The target is a response regulator transcription factor from Pedobacter, possibly just one domain of it: MNKTIFLLEDDPDISDILAYVLDNSGYRVKATARVSDFCSDIEEQSPDLIILDIMLPDGNGIDVCSKIKHEKKWKNIPVIMMSAAYSAKDNICDQCGADGFISKPFDINQLLKRVEALAS

The starting design is a 65-residue minibinder: QFPYTLKELKEMRDEVRSMKAGLKRFMKTGPASKEEKYEVLLPVGNGIHKGFVIINQQIAEIKAQ

The predicted pose of the binder on its target:
């Protein structure tokens, strides 16, 4: 049974290539571009892992991660944060409870390794 | 001053989108094995991803001025 990944990324070019690589690596990917659509989707189905961009058109990925980690039904879902504006030294994981952080641009092999480790 | 104009950056982005379309066509023909699949998918996909991140970042910086 394939693991399901929710990807919240507003850039359609970046979202498409990331989802494509993940899908062809054996994952089912559901991609959304807005916080509102992501929130509707997670109410209907809980994924095995979440990948969030911090900068979103209708919100902040840090706030989305915090909301997930404070909800009993979602708090155990691993969350990987992505950002061009922050680095690991900005302590993003402690701020919102994220399980991983990756700075853009990143090597997709590094993302795949983190997804495999966290979704197992 | 940016090294590329907005027009040049948009043309570069179209080239990366073309590379993405080519990758998808190649993968549709069905690589013979999982190893052959990753020998193309990962390096080409990685280049496409990095290209979009860098190009779209520079476009955003120009538009912010």
């Amino acid at each position: 049974m394939n693991k399901t990944i929710f990807l919240l990324e507003d850039d359609p070019d970046i979202s498409d290539i990331l989802a494509y690589v993940l899908d062809n690596s054996g994952y089912r990917v559901k991609a959304t571009a807005r916080v509102s659509d992501f929130c509707s989707d997670i109410e209907e189905q809980s994924p095995d892992l979440i990948i969030l961009d911090i900068m979103l058109p209708d919100g902040n990925g840090i706030d989305v991660c915090s909301k997930i980690k404070h909800e009993k039904k979602w708090k155990n879902i691993p969350v990987i944060m992505m950002s061009a504006a922050y680095s690991a030294k900005d302590n993003i994981c402690d701020q919102c409870g994220a399980d991983g952080f990756i700075s853009k641009p990143f090597d997709i092999n590094q993302l795949l390794k983190r997804v495999e480790a966290l979704a197992s | 001053q940016f090294p590329y104009t907005l027009k040049e950056l948009k043309e570069m982005r179209d080239e990366v989108r073309s590379m993405k379309a080519g990758l998808k066509r190649f993968m549709k023909t069905g690589p013979a094995s999982k190893e052959e699949k990753y020998e193309v998918l990962l390096p080409v996909g990685n280049g496409i991803h990095k290209g979009f991140v860098i190009i779209n970042q520079q476009i955003a910086e120009i538009k912010a001025q």

On the target, the site includes hydrophobic Ile14, Ile17, Leu18, Tyr20 and Val21, acidic Asp11, Asp13 and Asp16, and the stretch from Lys104 to Ile108. The binder meets it with two helices. All structures and outcomes here are computed, and experiments might show something different. Each candidate is built on the best design so far, the template, and compared with it.

We begin with H49F. The binder's His49, in helix 2, lies against target Leu18, Phe106 and Ile108. The edit is predicted to be beneficial. Phenylalanine keeps those partners and also reaches Ile14, Ile17 and Lys104, so a larger, nonpolar ring probably fills this greasy pocket better. This candidate becomes the template.

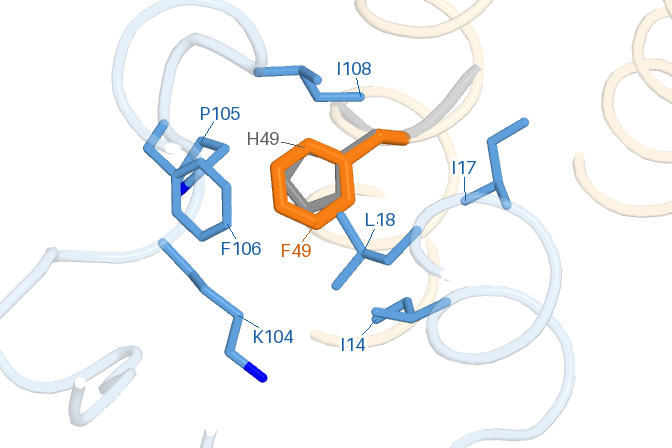
H49F is shown with the old side chain in gray, the new in orange and target residues, including Leu18, Phe106 and Ile108, in blue. In every panel, a dashed line is a polar contact in that particular model; the text counts only contacts that most of the models share.

P3L changes a binder loop proline that has no regular partner on the target. The prediction is neutral. Leucine finds no partner either, and the template stands.

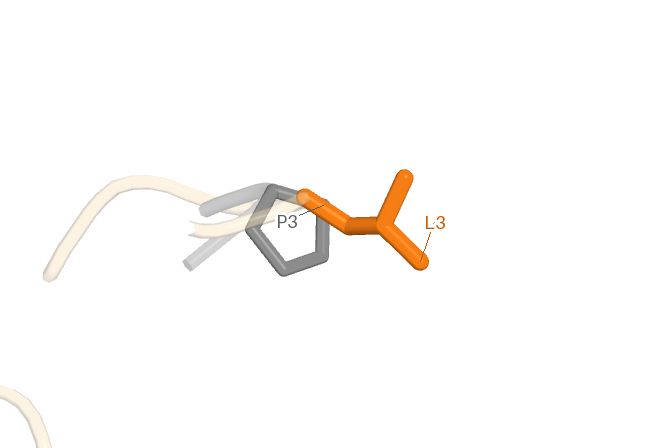
P3L is shown, with no target residue near enough to draw.

Y38F removes the hydroxyl from a helix 2 tyrosine that touches and hydrogen-bonds to target Ser25. This is predicted to be neutral, so we keep tyrosine. Phenylalanine retains the contact without the bond, suggesting that the bond adds little.

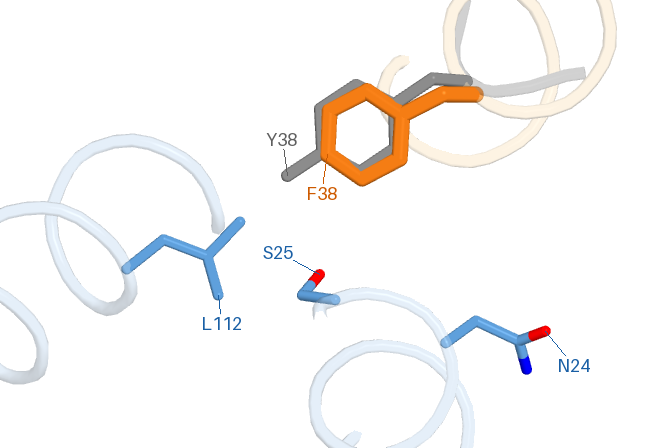
Y38F is shown with target Asn24, Ser25 and Leu112.

L41Q/N56G alters two helix 2 residues: Leu41 rests against target Tyr20, Val21 and Asn24, while Asn56 hydrogen-bonds to target Asp11. The pair is predicted to be strongly deleterious, and the binder can no longer be placed reliably. Glutamine brings polarity to a hydrophobic contact, and glycine gives up the bond and may loosen the helix. Either could be responsible.

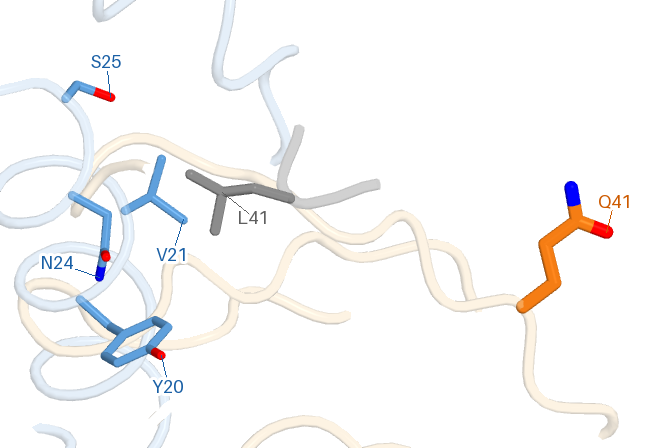
L41Q is overlaid on the template's pose, near target Tyr20, Val21 and Asn24.

In helix 1, R17D replaces an arginine that forms a salt bridge with target Asp13. The predicted effect is severely deleterious, with no trustworthy binding arrangement. The likely reason is that attraction has turned into repulsion beside an acidic surface.

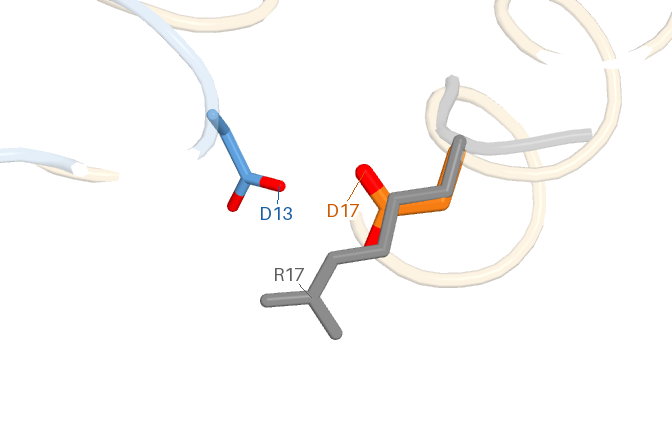
R17D is overlaid on the template's pose, near target Asp13.

K7E/G45A combines a helix 1 position away from the interface with a helix 2 glycine that grazes target Ile17, Val21 and Ile108. Together they are predicted to be neutral and are not kept. Glu7 makes no contact, while Ala45 settles against target Ile17. There appears to be room for a methyl group.

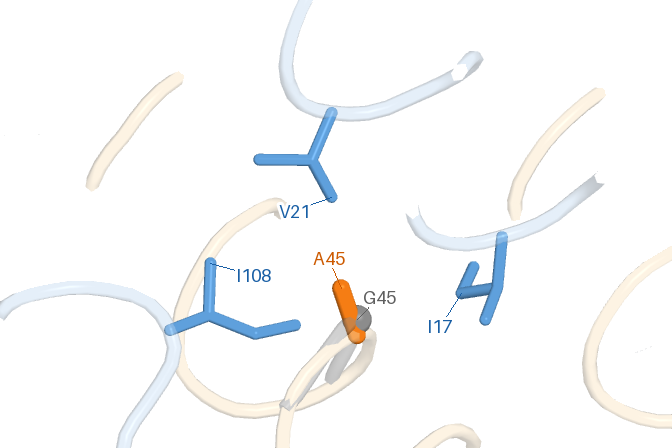
G45A is shown with target Ile17, Val21 and Ile108.

K24M changes a helix 1 lysine that pairs with target Asp16 and leans on target Tyr20. It is predicted to be deleterious. Methionine still touches the ring but cannot form the salt bridge, and the binder's Lys20 also loses its hold on target Asp13 and Ile17. The positive charge seems to matter here.

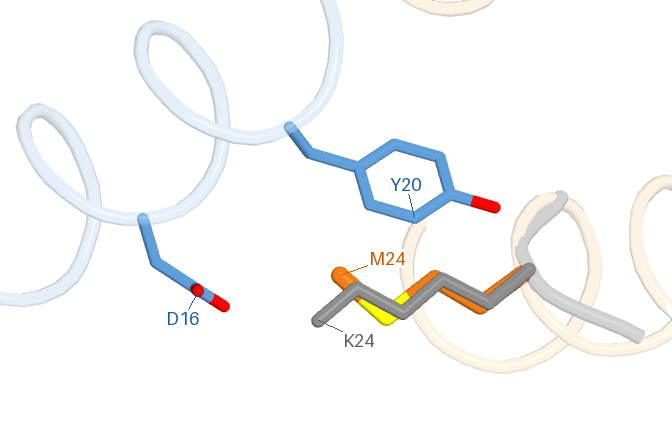
K24M is shown with target Asp16 and Tyr20.

Back in helix 2, we have L42T/F52L. Leu42 brushes target Val21, Asn109 and Leu112, and Phe52 sits against target Asp13. This candidate is predicted to be deleterious. Thr42 no longer reaches Val21, while Leu52 still meets Asp13. Smaller side chains may cover the surface less well, but these modest changes neither explain the result nor single out an edit.

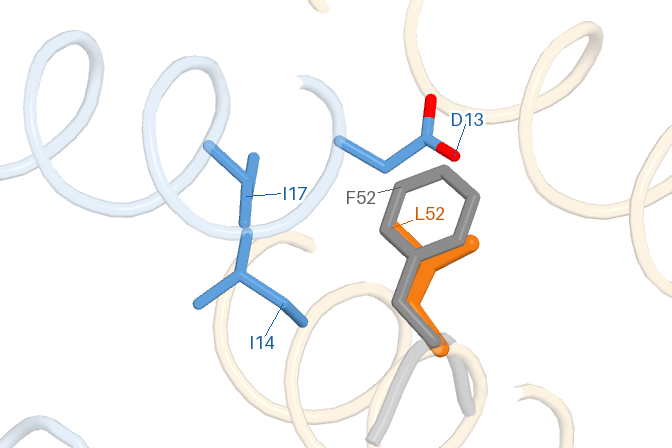
F52L is shown with target Asp13, Ile14 and Ile17.

P3L/N56D revisits the loop proline and replaces the asparagine bonded to target Asp11. The combination is predicted to be neutral, leaving the template as it is. The binder's Asp56 now faces a like charge, but its Arg13 gains salt bridges to target Asp11 and Asp13, which may compensate.

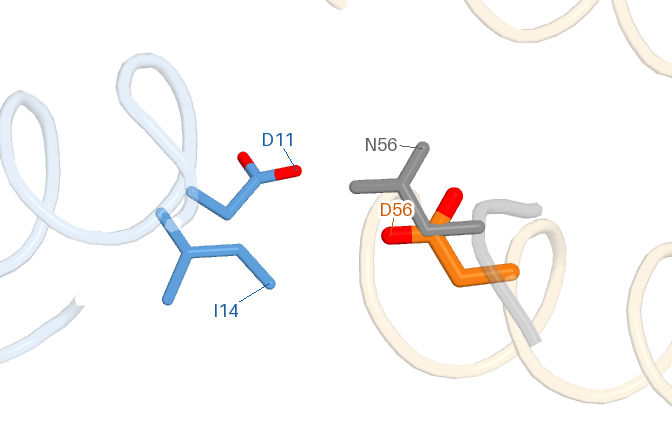
N56D is shown with target Asp11 and Ile14.

L41W/I48S changes the leucine beside target Tyr20, Val21 and Asn24, along with a helix 2 isoleucine that covers target Ile17. A strongly deleterious effect is predicted, and no dependable complex emerges. Tryptophan may be too bulky, serine may leave a hydrophobic gap, or both.

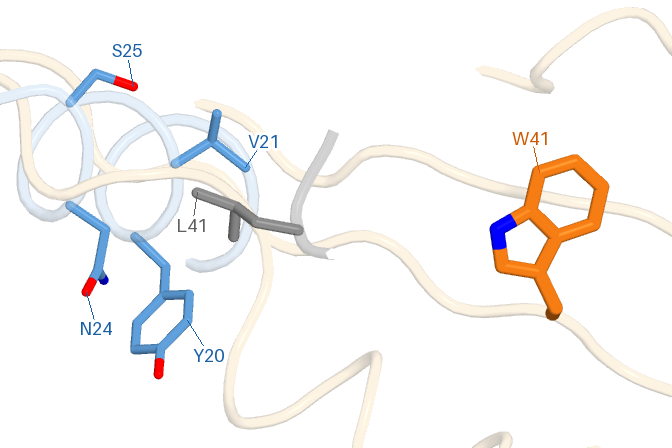
L41W is overlaid on the template's pose, near target Tyr20, Val21 and Asn24.

F49V takes us back to the binder's ring in the pocket around target Leu18 and Phe106. The edit is predicted to be deleterious. Valine keeps target Ile17, Phe106 and Ile108 but loses Ile14, Leu18 and Lys104. It is hydrophobic, yet apparently too short to fill the space.

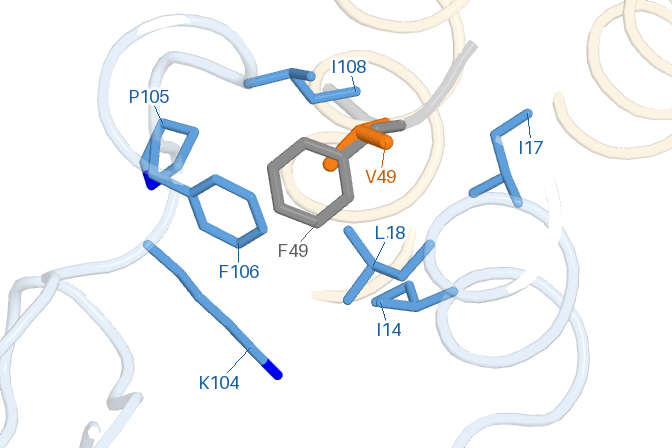
F49V is shown with target Ile14, Ile17, Leu18, Phe106 and Ile108.

K24E/L42H changes the lysine paired with target Asp16 and the leucine skimming target Val21, Asn109 and Leu112. The prediction is strongly deleterious. New hydrogen bonds do form, from Glu24 to target Tyr20 and from His42 to target Asp107. However, the salt bridge is gone, and the binder's Leu23 and Met27 leave target Tyr20. Charge reversal is a plausible cause, consistent with K24M, though histidine may contribute.

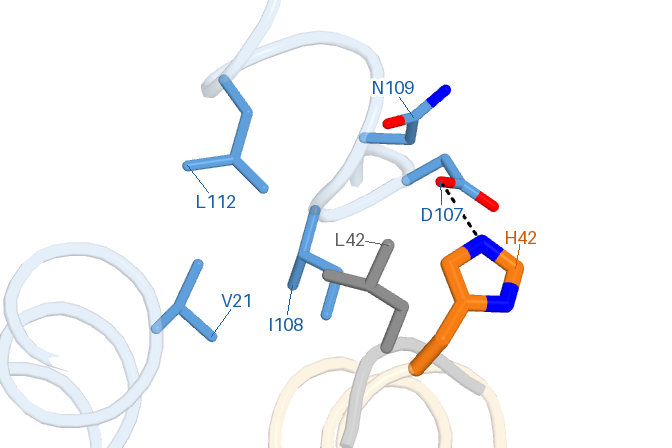
L42H is shown with target Val21, Asp107, Ile108, Asn109 and Leu112.

M27N replaces a helix 1 methionine lying against target Tyr20 and Asn24. It is predicted to be highly deleterious. Asparagine makes no lasting contact, the binder shifts, and its Lys20 loses the salt bridge to target Asp13. A long nonpolar side chain against the tyrosine probably helps hold this helix in place.

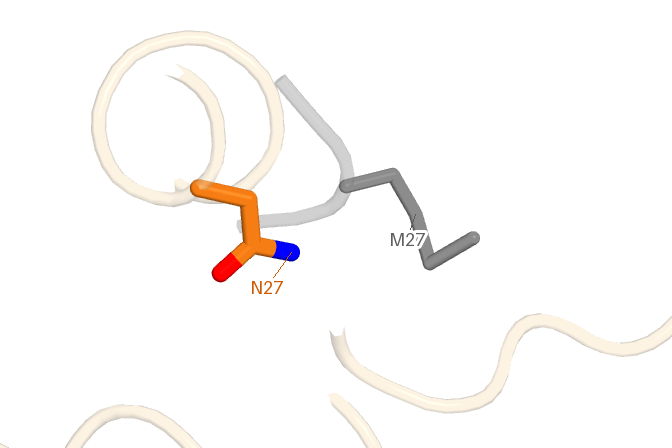
M27N is shown with the earlier binder overlaid on the candidate's pose and no target residue near enough to draw.

L41I/F49Y makes conservative changes to the leucine beside target Tyr20, Val21 and Asn24 and to the pocket phenylalanine. These are predicted to be deleterious. Ile41 keeps only Asn24, while Tyr49 stays in the pocket and hydrogen-bonds to the backbone of target Phe106. Poorer packing at 41 or the cost of burying a hydroxyl could account for this, but we cannot separate them.

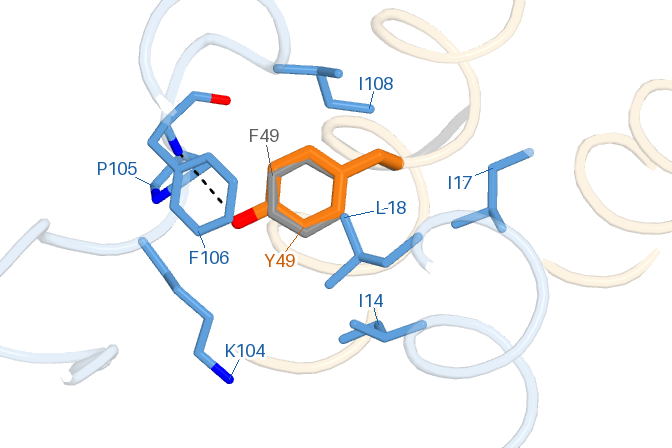
F49Y is shown with target Ile14, Ile17, Leu18, Pro105, Phe106 and Ile108.

G30S/I62V changes a binder loop glycine and an isoleucine near the end of helix 2, neither in regular contact with the target. The pair is predicted to be beneficial and joins Phe49 in the template. Neither new residue engages the target, so the contacts do not explain the gain. An effect on the binder's own fold is possible.

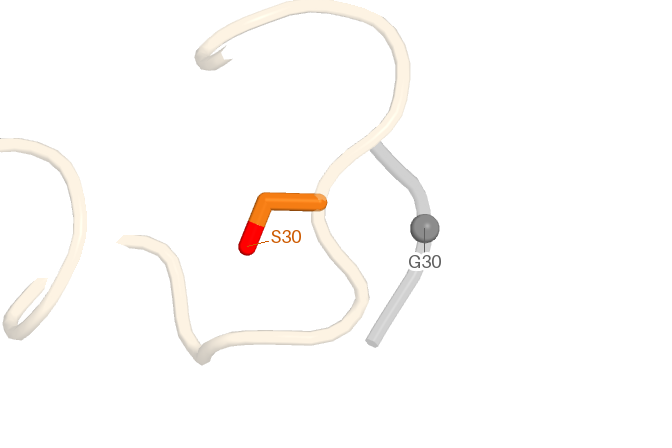
G30S is shown with the earlier binder overlaid on the candidate's pose and no target residue near enough to draw.

K20A trims a helix 1 lysine that forms salt bridges with target Asp13 and Asp16 and touches target Ile17. The edit is predicted to be neutral and is not adopted. Alanine loses all these contacts, so a well-connected residue can still be dispensable. Perhaps the binder's Arg17 and Lys24 already satisfy those acids.

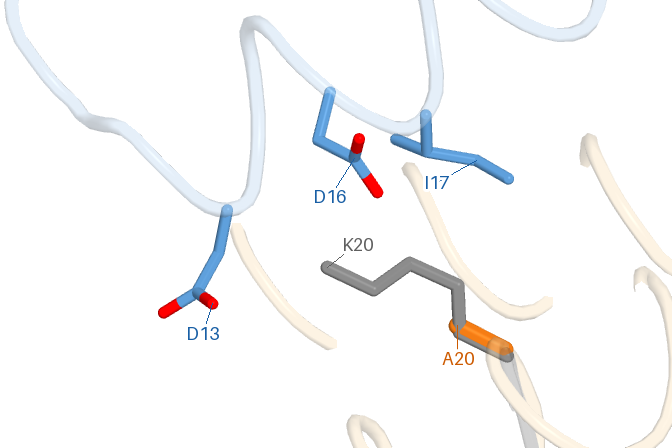
K20A is shown with target Asp13, Asp16 and Ile17.

F49R replaces the ring nestled among target Ile14, Ile17, Leu18 and the Phe106 loop. It is predicted to be strongly deleterious. Arginine hydrogen-bonds to the backbone of target Phe106 but loses Ile14, Lys104 and Pro105. That bond probably cannot pay for a charge in hydrophobic surroundings.

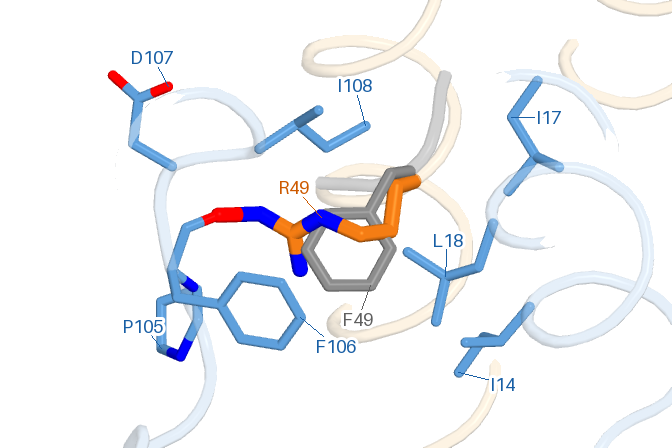
F49R is shown with target Ile14, Ile17, Leu18, Pro105, Phe106 and Ile108.

The best design overall carries G30S/H49F/I62V and is predicted to be far better than the start, with a confidently modelled interface: QFPYTLKELKEMRDEVRSMKAGLKRFMKTSPASKEEKYEVLLPVGNGIFKGFVIINQQIAEVKAQ

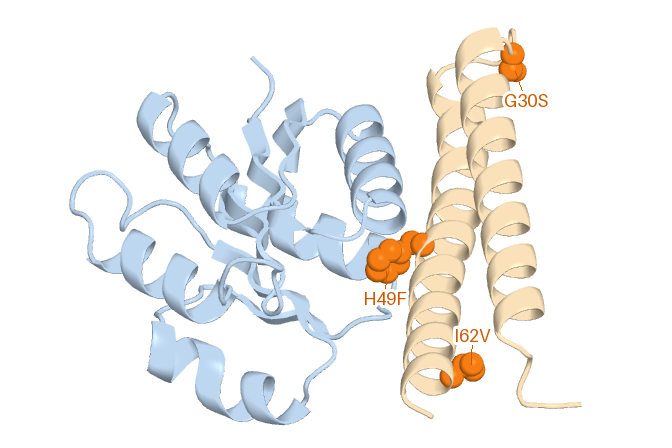
The final complex is shown with the target in pale blue, the binder in pale orange and the changed side chains as orange spheres.

So what does this target want? The predictions favor a large, nonpolar ring at binder position 49, filling the pocket around target Ile14, Ile17, Leu18, Phe106 and Ile108. Phenylalanine does better there than histidine, valine or arginine. They also favor a long hydrophobic side chain at binder position 27 against target Tyr20, and positive charges at binder positions 17 and 24 facing target Asp13 and Asp16. The binder's Leu41 and Ile48 look worth keeping, as do Leu42 and Phe52, although all were changed only in pairs.

The binder's Lys20 and the hydroxyl of its Tyr38 appear optional, while its Ser30 and Val62 help as a pair for unclear reasons. The predictions argue against acids at binder positions 17 and 24, against shrinking or charging the pocket residue, and against trading hydrophobic contact for an extra hydrogen bond.